The starting design is a nanobody modelled against a largely helical face of Csm2, a CRISPR system Cms protein from Peptoniphilus indolicus.

Target sequence: MISKLGYVDEAEKIIKNLSERKLLNTNQIRKILSKVSVIYEKAKRKTGNLTEQEKMDLQVLRAHLIYDSGRDEGVRRFVSEAKLVENIKEIGDSREKLLIFCGYMEALVAYHKYYLANKSN

Starting nanobody: QVQLVETGGGLVQPGGSLKLSCAASGSLSSYPTRGWYRQAPGKQRELVATMNKDGVFISEDSVKGRFTISRDNAKNTVYLQMNSLKPEDTAVYYCNAWRMFSLDEDYWGQGTQVTVSS

Modelled complex:
């Protein structure tokens, strides 16, 4: 389970490892991020437990990650190393955990941008 | 329309300090992640530090321990406290806000010059 205090350090570790192995792929991550963005925009405007639609949207996201992982090794490695399927399952109906997961995804974006801007020359 | 305005740049001696400010106008609710980039003459723009509403994401290796990013959400302002400045920190510093979950940059300030020279 990603934690509110540790998710930035976890994101750094994952992206650094993928970058050093030349497995960081911008197009794969963009596809995942667009789906997360839709979920986040709905979720940030609400309070209380997740609605049935929000929970369904998370299960659809999980299914898409599994299908894409079967088709693309780069997606598989990213999804597996970032533990995206596991982290989504642990959200349950908790809006707080969903927002922590979204923060984790944004930290992954930040490190992706860092390695593109500062380390890839 | 959203605008980012940097202030606080200037000329400072090595070892000195500066605090940069970036005030945002308009609503940036979909752009919670703020950052500072810098571009030295003849070099590519590089990310210096970023944070979201909850805390710091990144502080670039060469500035760790010397530069601190912070924010005041009530004033819609992000800061970069720059201590122990070195000549290699000389650059135009740009404030940035990007759309959450986007790898593309969305909003940039015009930049503020920081010059570290004896």
């Amino acid at each position: 389970m990603i934690s509110k205090l540790g998710y930035v350090d976890e994101a750094e570790k994952i992206i650094k490892n993928l970058s050093e192995r030349k497995l960081l792929n911008t197009n794969q991550i963009r596809k995942i991020l667009s789906k997360v963005s839709v979920i986040y925009e709905k979720a940030k405007r609400k309070t209380g437990n997740l609605t049935e639609q929000e929970k369904m949207d998370l299960q659809v996201l999980r299914a898409h990650l599994i299908y894409d992982s079967g088709r693309d090794e780069g997606v598989r490695r990213f999804v597996s190393e970032a533990k995206l399927v596991e982290n989504i399952k642990e959200i349950g109906d908790s809006r707080e955990k969903l927002l922590i997961f979204c923060g984790y995804m944004e930290a992954l974006v930040a490190y992706h941008k860092y390695y593109l801007a500062n380390k890839s020359n | 329309q959203v605008q980012l305005v940097e202030t606080g740049g200037g000329l400072v001696q090595p070892g000195g300090s500066l605090k940069l400010s970036c005030a945002a106008s308009g609503s940036l609710s979909s752009y919670p992640t703020r950052g500072w980039y810098r571009q030295a003459p003849g070099k590519q723009r590089e990310l210096v530090a970023t944070m979201n509403k909850d805390g710091v994401f990144i502080s670039e290796d060469s500035v760790k321990g010397r530069f601190t990013i912070s924010r005041d959400n009530a004033k819609n302002t992000v800061y970069l406290q720059m201590n122990s400045l070195k000549p290699e920190d000389t650059a135009v510093y740009y404030c940035n806000a990007w759309r959450m979950f986007s790898l593309d940059e969305d909003y940039w300030g015009q930049g503020t010059q920081v010059t570290v020279s004896s």

Residues are numbered sequentially along each chain, not by an antibody scheme. All structures and outcomes here come from computation, not experiment.

The binder's CDR3 loop sets F101 among target L33, V36, S37, Y40, C102, M105 and E106. Nearby, binder W98 hydrogen-bonds to target E106, and binder D104 forms a salt bridge with target R30. In CDR2, F57 and I58 cover a patch including target V8, A110, Y111 and Y114, while the framework's L47 and E60 also rest on that last tyrosine.

## Design 1: P32H

We modify the binder's CDR1 with P32H, and its predicted affinity rises over the start. Neither residue makes a steady target contact, so the contacts don't explain the gain, though removing proline may relax the loop's backbone. This design becomes the current lead, on which new mutations are made.

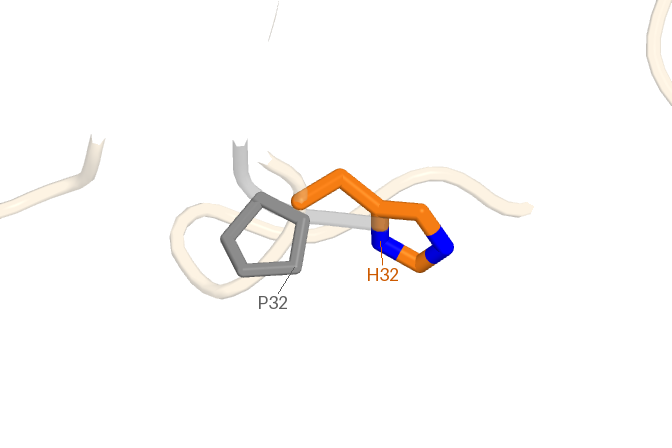
P32H, with the old binder laid onto the new pose, the old side chain gray and the new one orange; target residues, otherwise blue, are too distant to draw. These views use one predicted model apiece and draw its polar contacts as dashes; the discussion ignores those that don't recur across predictions.

## Design 2: D54E, F57Y, I58V

If we introduce D54E, F57Y and I58V in CDR2, we see much looser predicted binding. E54 keeps the hydrogen bond to target Y40, and V58 keeps target Y111 while adding V8. Binder Y57, however, leaves target E106 and only grazes V8. CDR3 also loses packing against target R30 and K113, suggesting a disturbance beyond the mutated loop. The lead stays.

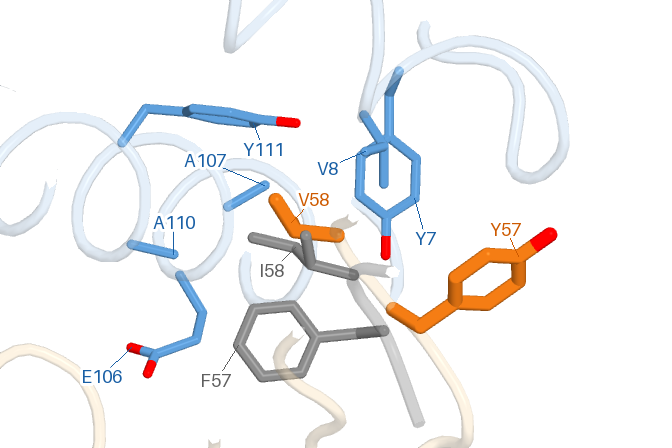
F57Y and I58V beside target V8, E106, A110 and Y111.

## Design 3: F57T, M100R

The predicted outcome for F57T with M100R, compared with the current lead, is a large loss. In CDR3, R100 retains methionine's packing and adds a hydrogen bond to target Y40 and a salt bridge to E106. But the smaller T57 loses touch with the target, and binder D104 and D106 give up contacts with target K113. Attractive new bonds need not improve the whole interface, and we keep the lead.

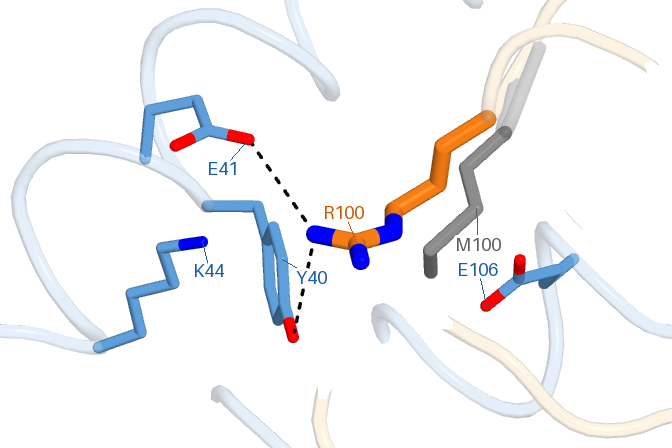
M100R with target Y40, E41, K44 and E106.

## Design 4: F101L, S102G

F101L plus S102G versus the current lead: predicted to be far worse, with no reliable binding pose. In the lead, F101 nestles between target helices and the S102 backbone bonds to target K113. Leucine may underfill that space, and glycine may make CDR3 too flexible, but we can't separate the effects.

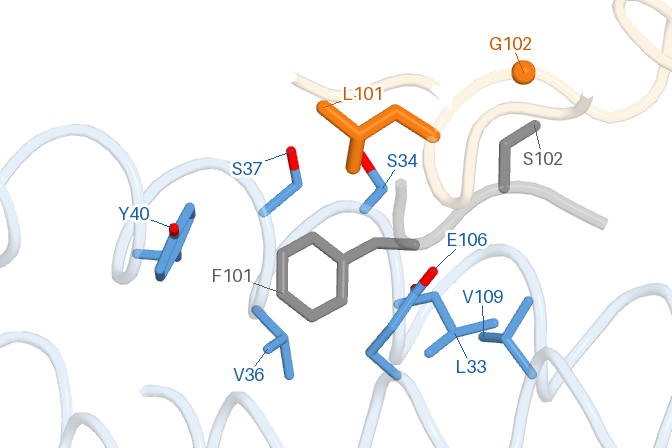
F101L and S102G laid onto the earlier pose, near target L33, V36, Y40 and V109.

## Design 5: F101Y, D106N

F101Y and D106N modify CDR3, and predicted affinity falls sharply. The binder cannot be placed with confidence, so only the old contacts offer clues. Tyrosine brings a hydroxyl into the largely nonpolar site of F101, while asparagine removes the charge that pairs binder D106 with target K113. Either could contribute.

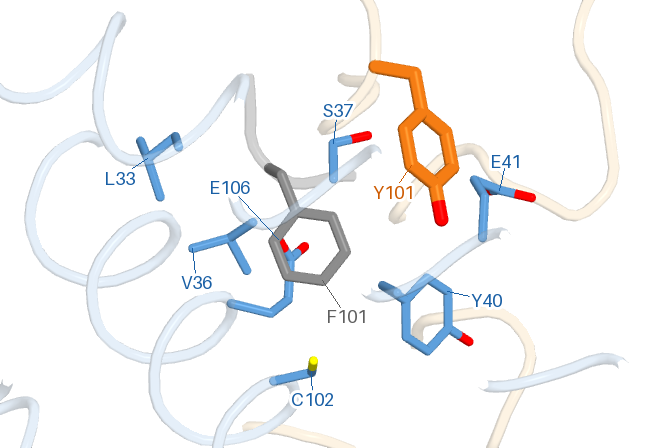
F101Y laid onto the earlier pose, among target L33, S37, Y40 and C102.

## Design 6: W98R

Introduce W98R alone, and we see looser predicted binding. Arginine turns the hydrogen bond with target E106 into a salt bridge and still lies against K113, but loses tryptophan's packing on A110. Backbone bonds from binder S102 and D104 to target K113 give way to one from binder L103. In this setting, the charge pair apparently doesn't repay what is lost.

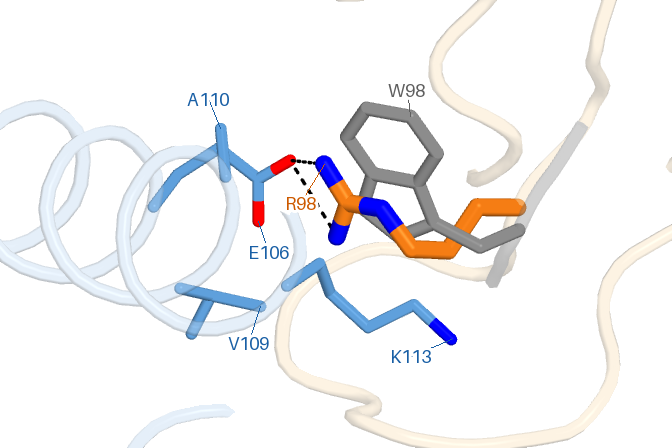
W98R beside target E106, V109, A110 and K113.

## Design 7: W98Y, S102Y, L103K

For W98Y, S102Y and L103K, the computed result against the current lead is a heavy loss, and no dependable pose emerges. In the lead, binder W98 bonds to target E106, binder S102 to target K113, and binder L103 covers a patch including target I29, L33 and V109. Lysine seems a poor match for that greasy surface, though either new tyrosine could also disrupt CDR3.

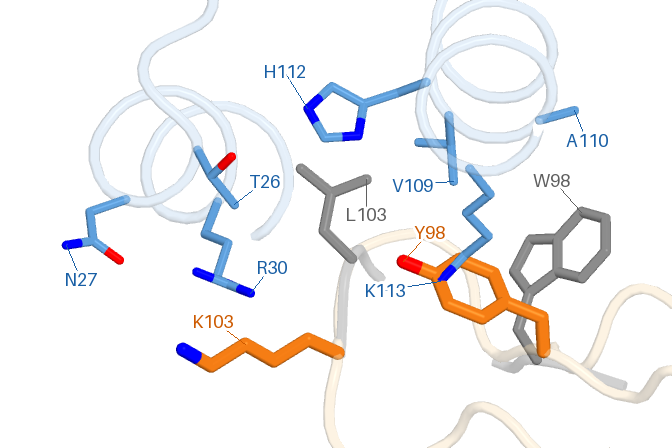
L103K and W98Y laid onto the earlier pose, near target T26, R30, V109 and K113.

## Design 8: Y31D, F101K

Y31D with F101K, set against the current lead, is predicted to bind far worse. The model finds no convincing placement. Aspartate replaces a CDR1 ring that leans on and hydrogen-bonds to target K44, while lysine puts a charge where F101 meets nonpolar side chains. Burying that charge is plausibly costly, although it isn't tested alone.

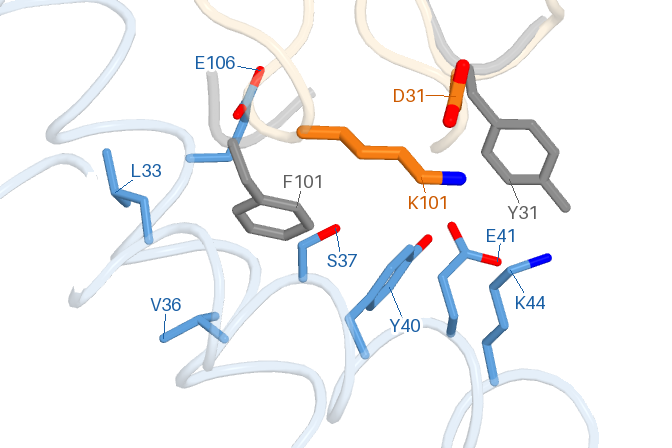
F101K and Y31D laid onto the earlier pose, with target L33, V36, Y40 and K44.

## Design 9: W98R, M100R, E105D

We change CDR3 through W98R, M100R and E105D, and predicted affinity rises. Binder R98 forms a salt bridge with target E106, binder R100 hydrogen-bonds to target Y40, and binder D105 pairs with target K113, where glutamate had no steady partner. The pose shifts, bringing binder H32 onto target E106 and binder V56 onto target V8.

W98R lost ground alone, so its effect appears to depend on its neighbors, perhaps because the charges fit together in the shifted pose. All three mutations join P32H in the current lead.

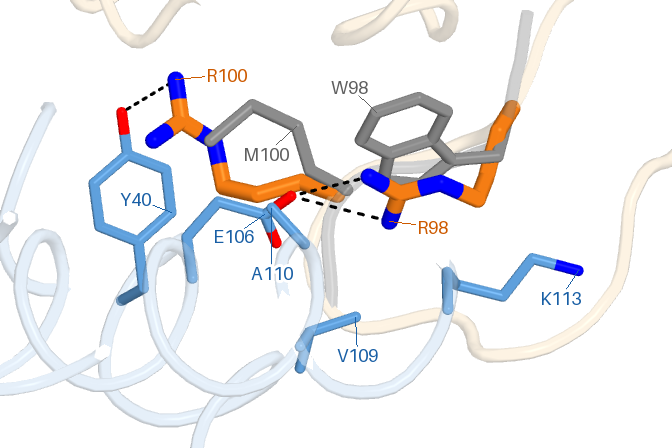
W98R and M100R with target Y40, E106 and K113.

## Design 10: N52I, S102L

If we add N52I in CDR2 and S102L in CDR3, modelled binding becomes much looser, with no trustworthy pose. The original residues only brush target E106 and V109, respectively, so lost contacts explain little. These small polar side chains may support the loop shapes or occupy spots with little spare room.

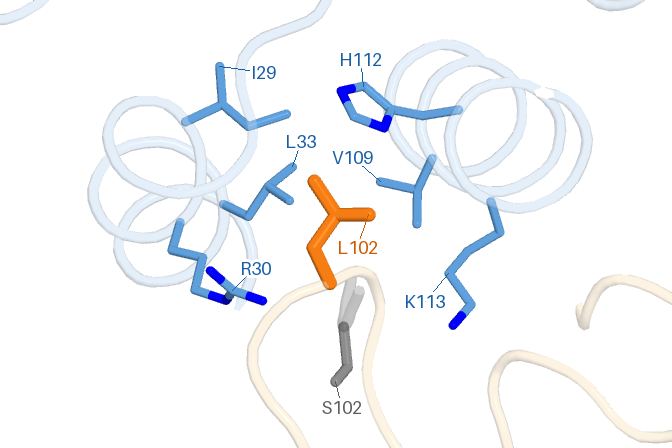
S102L laid onto the earlier pose, near target I29, L33, V109 and H112.

## Design 11: H32Y, R98W, R100M

With the current lead as reference, H32Y, R98W and R100M give a predicted loss. The reversions remove the salt bridge to target E106 and the hydrogen bond to Y40, and binder Y32 lacks histidine's contact with target E106. The pose moves, costing CDR2 packing on target V8 and A110. This fits the idea that the replaced residues work together, and all three stay in the lead.

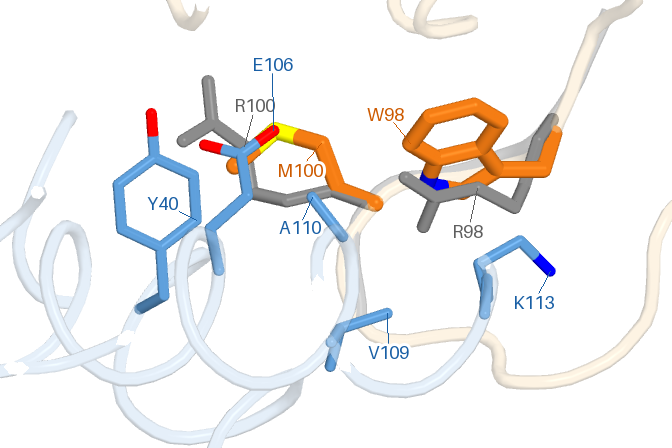
R98W and R100M beside target Y40, E106, A110 and K113.

## Design 12: F57Y, S102N, D105F

F57Y, S102N and D105F versus the current lead: far worse in prediction, with the pose uncertain. Binder F57 and S102 only skim the target, whereas D105 has a salt bridge to target K113 that phenylalanine cannot make. That is the most visible cost, but the other mutations may matter too.

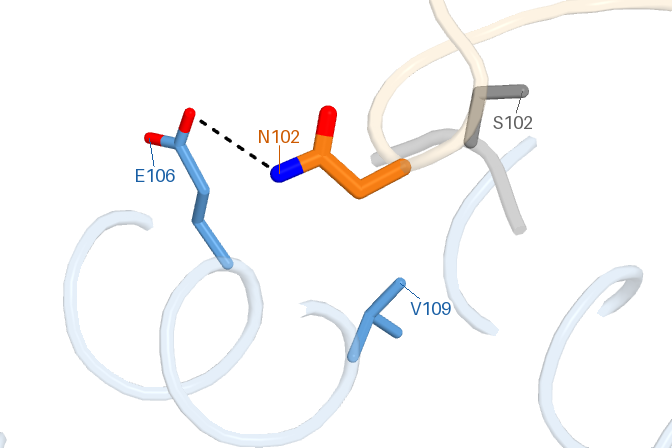
S102N with target E106 and V109.

## Design 13: L28A, Y31L

L28A and Y31L trim two CDR1 side chains, and predicted affinity goes up. Binder Y31 no longer holds target K44 in the current lead, and neither position has a steady target contact before or after mutation. The contacts leave this gain unexplained. Both mutations are carried forward.

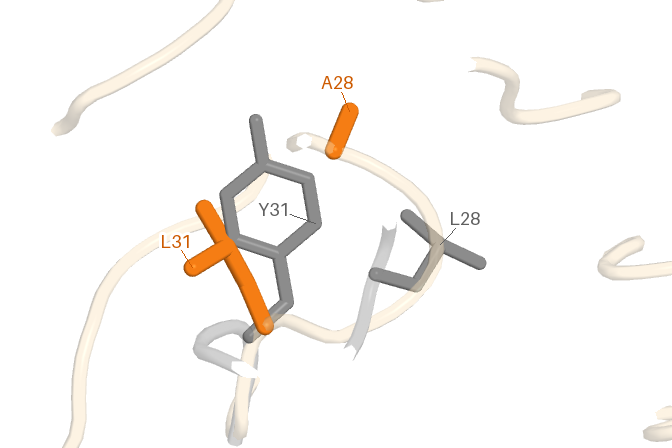
L28A and Y31L, with the old binder laid onto the new pose and no target residue near enough to draw.

## Design 14: H32R, R98Y, F101Y

When we introduce H32R, R98Y and F101Y, we see looser predicted binding. In a shifted pose, Y101 occupies phenylalanine's site and hydrogen-bonds to the backbone of target C102, so tyrosine can be accommodated here. However, target E106 loses its packing with binder position 32, its salt bridge with 98 and its backbone hydrogen bond with 101. That weakened network may explain the drop, and the lead stands.

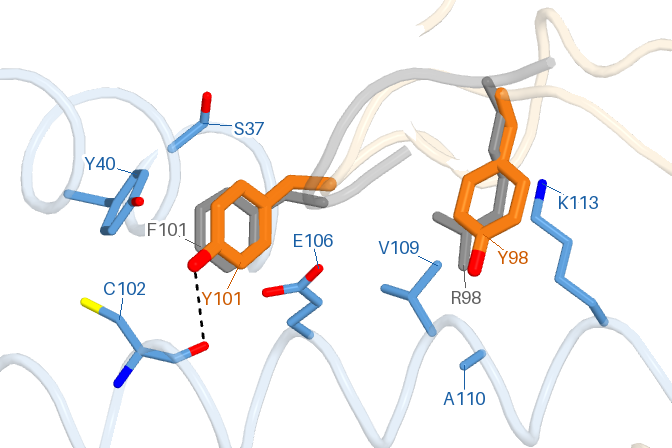
F101Y and R98Y among target Y40, C102, E106, V109 and K113.

## Design 15: R34M, F57T

The predicted outcome for R34M in CDR1 and F57T in CDR2, relative to the current lead, is a gain. Position 34 has no steady target contact either way, and threonine gives up only a glancing touch on target Y111. Elsewhere, binder F101 gains target L33, binder L103 gains target V109, and binder D106 takes over from D105 in pairing with target K113.

The benefit looks indirect. F57T may be easier to tolerate than in design 3 because the ring has already left target E106. Both mutations enter the lead.

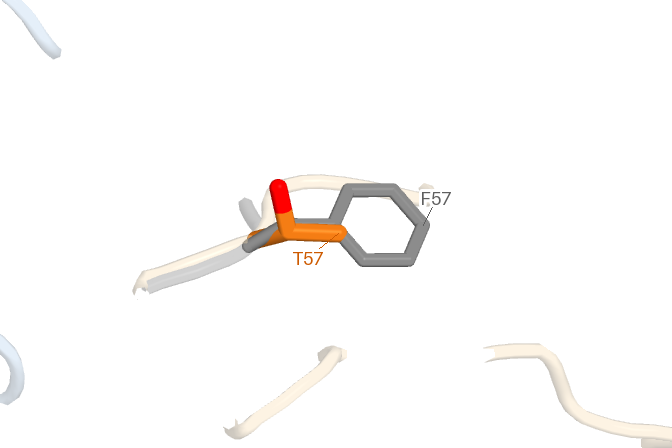
F57T, with no target residue close enough to show.

## Design 16: V56T, I58L

V56T plus I58L, compared with the current lead, comes out far worse in predicted binding. Threonine is about valine's size but more polar, and it loses the contact with target V8. Leucine touches the same target residues as isoleucine: A110, Y111 and Y114. The lost nonpolar contact, a subtler mismatch in shape, or both could make these conservative CDR2 changes expensive.

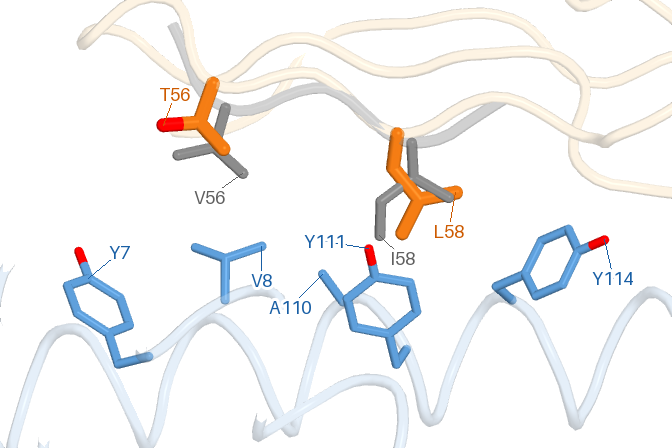
I58L and V56T beside target V8, A110, Y111 and Y114.

## Design 17: I58G

We alter the binder through I58G alone, and predicted affinity drops steeply, leaving no credible pose. Glycine removes the side chain that sits against target A110, Y111 and Y114, and also loosens the backbone. This single mutation isolates position 58, whose hydrophobic bulk probably helps anchor CDR2.

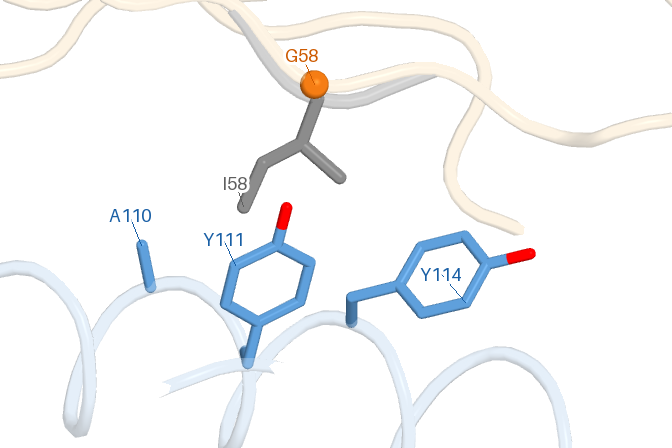
I58G laid onto the earlier pose, facing target A110, Y111 and Y114.

## Design 18: I58R, S59D, R100S

Put in I58R, S59D and R100S, and expected binding is much looser, with no well-defined pose. Arginine brings a long, charged chain to isoleucine's aromatic patch, and aspartate adds a charge where serine grazes target Y114. Binder S100 is probably too short to retain arginine's contacts with target Y40 and E106. Both loops may suffer.

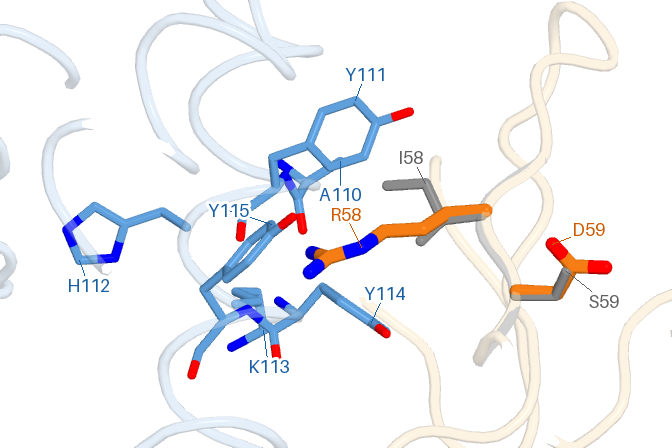
I58R and S59D laid onto the earlier pose, near target A110, Y111, Y114 and Y115.

## Design 19: I58E, D104Y

For I58E and D104Y, the predicted result against the current lead is a large loss, again without a reliable pose. Glutamate puts a charge at hydrophobic position 58, and tyrosine removes the charge that pairs with target R30. Either could be damaging, and neither is kept.

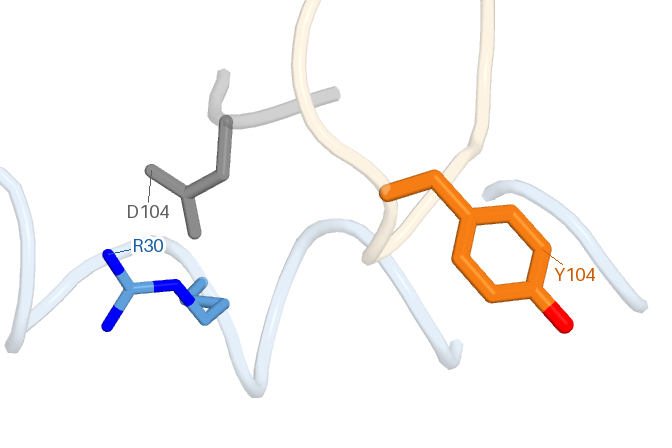
D104Y laid onto the earlier pose, beside target R30.

## What Csm2 wants from a binder

The best overall is design 15, carrying L28A, Y31L, P32H, R34M, F57T, W98R, M100R and E105D. It is predicted to bind far better than the start, with a confidently modelled interface.

Final nanobody: QVQLVETGGGLVQPGGSLKLSCAASGSASSLHTMGWYRQAPGKQRELVATMNKDGVTISEDSVKGRFTISRDNAKNTVYLQMNSLKPEDTAVYYCNARRRFSLDDDYWGQGTQVTVSS

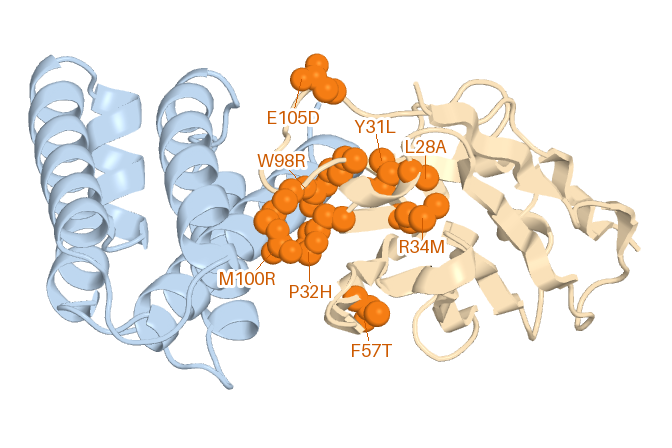
The final complex, with the target pale blue, the binder pale orange and side chains that differ from the start as orange spheres.

The predictions favor keeping the binder's hydrophobic anchors. F101 supplies an aromatic ring between the target helices bearing Y40 and M105, and L103 supplies an aliphatic chain against target I29, L33 and V109. In CDR2, branched I58 meets target A110, Y111 and Y114, with binder V56 on target V8. Framework L47 also rests on target Y114. Every design that changes binder position 58, 101 or 103 fares worse, though only 58 is tested alone.

Around those anchors, the predictions favor complementary charges: arginines at binder 98 and 100 facing target E106 and Y40, aspartate at 104 facing target R30, and aspartate at 105 or 106 facing target K113. The arginines arrive as a package with E105D and are best treated that way. Changes at positions with little direct contact, mostly in CDR1, can also help, for reasons that remain unclear.

The predictions argue against shrinking or charging the anchors, removing the salt-bridging aspartates, and replacing binder S102, although most of that evidence comes from combined mutations. They also favor judging each mutation in context, since the same substitution can appear in both a losing design and an improved one.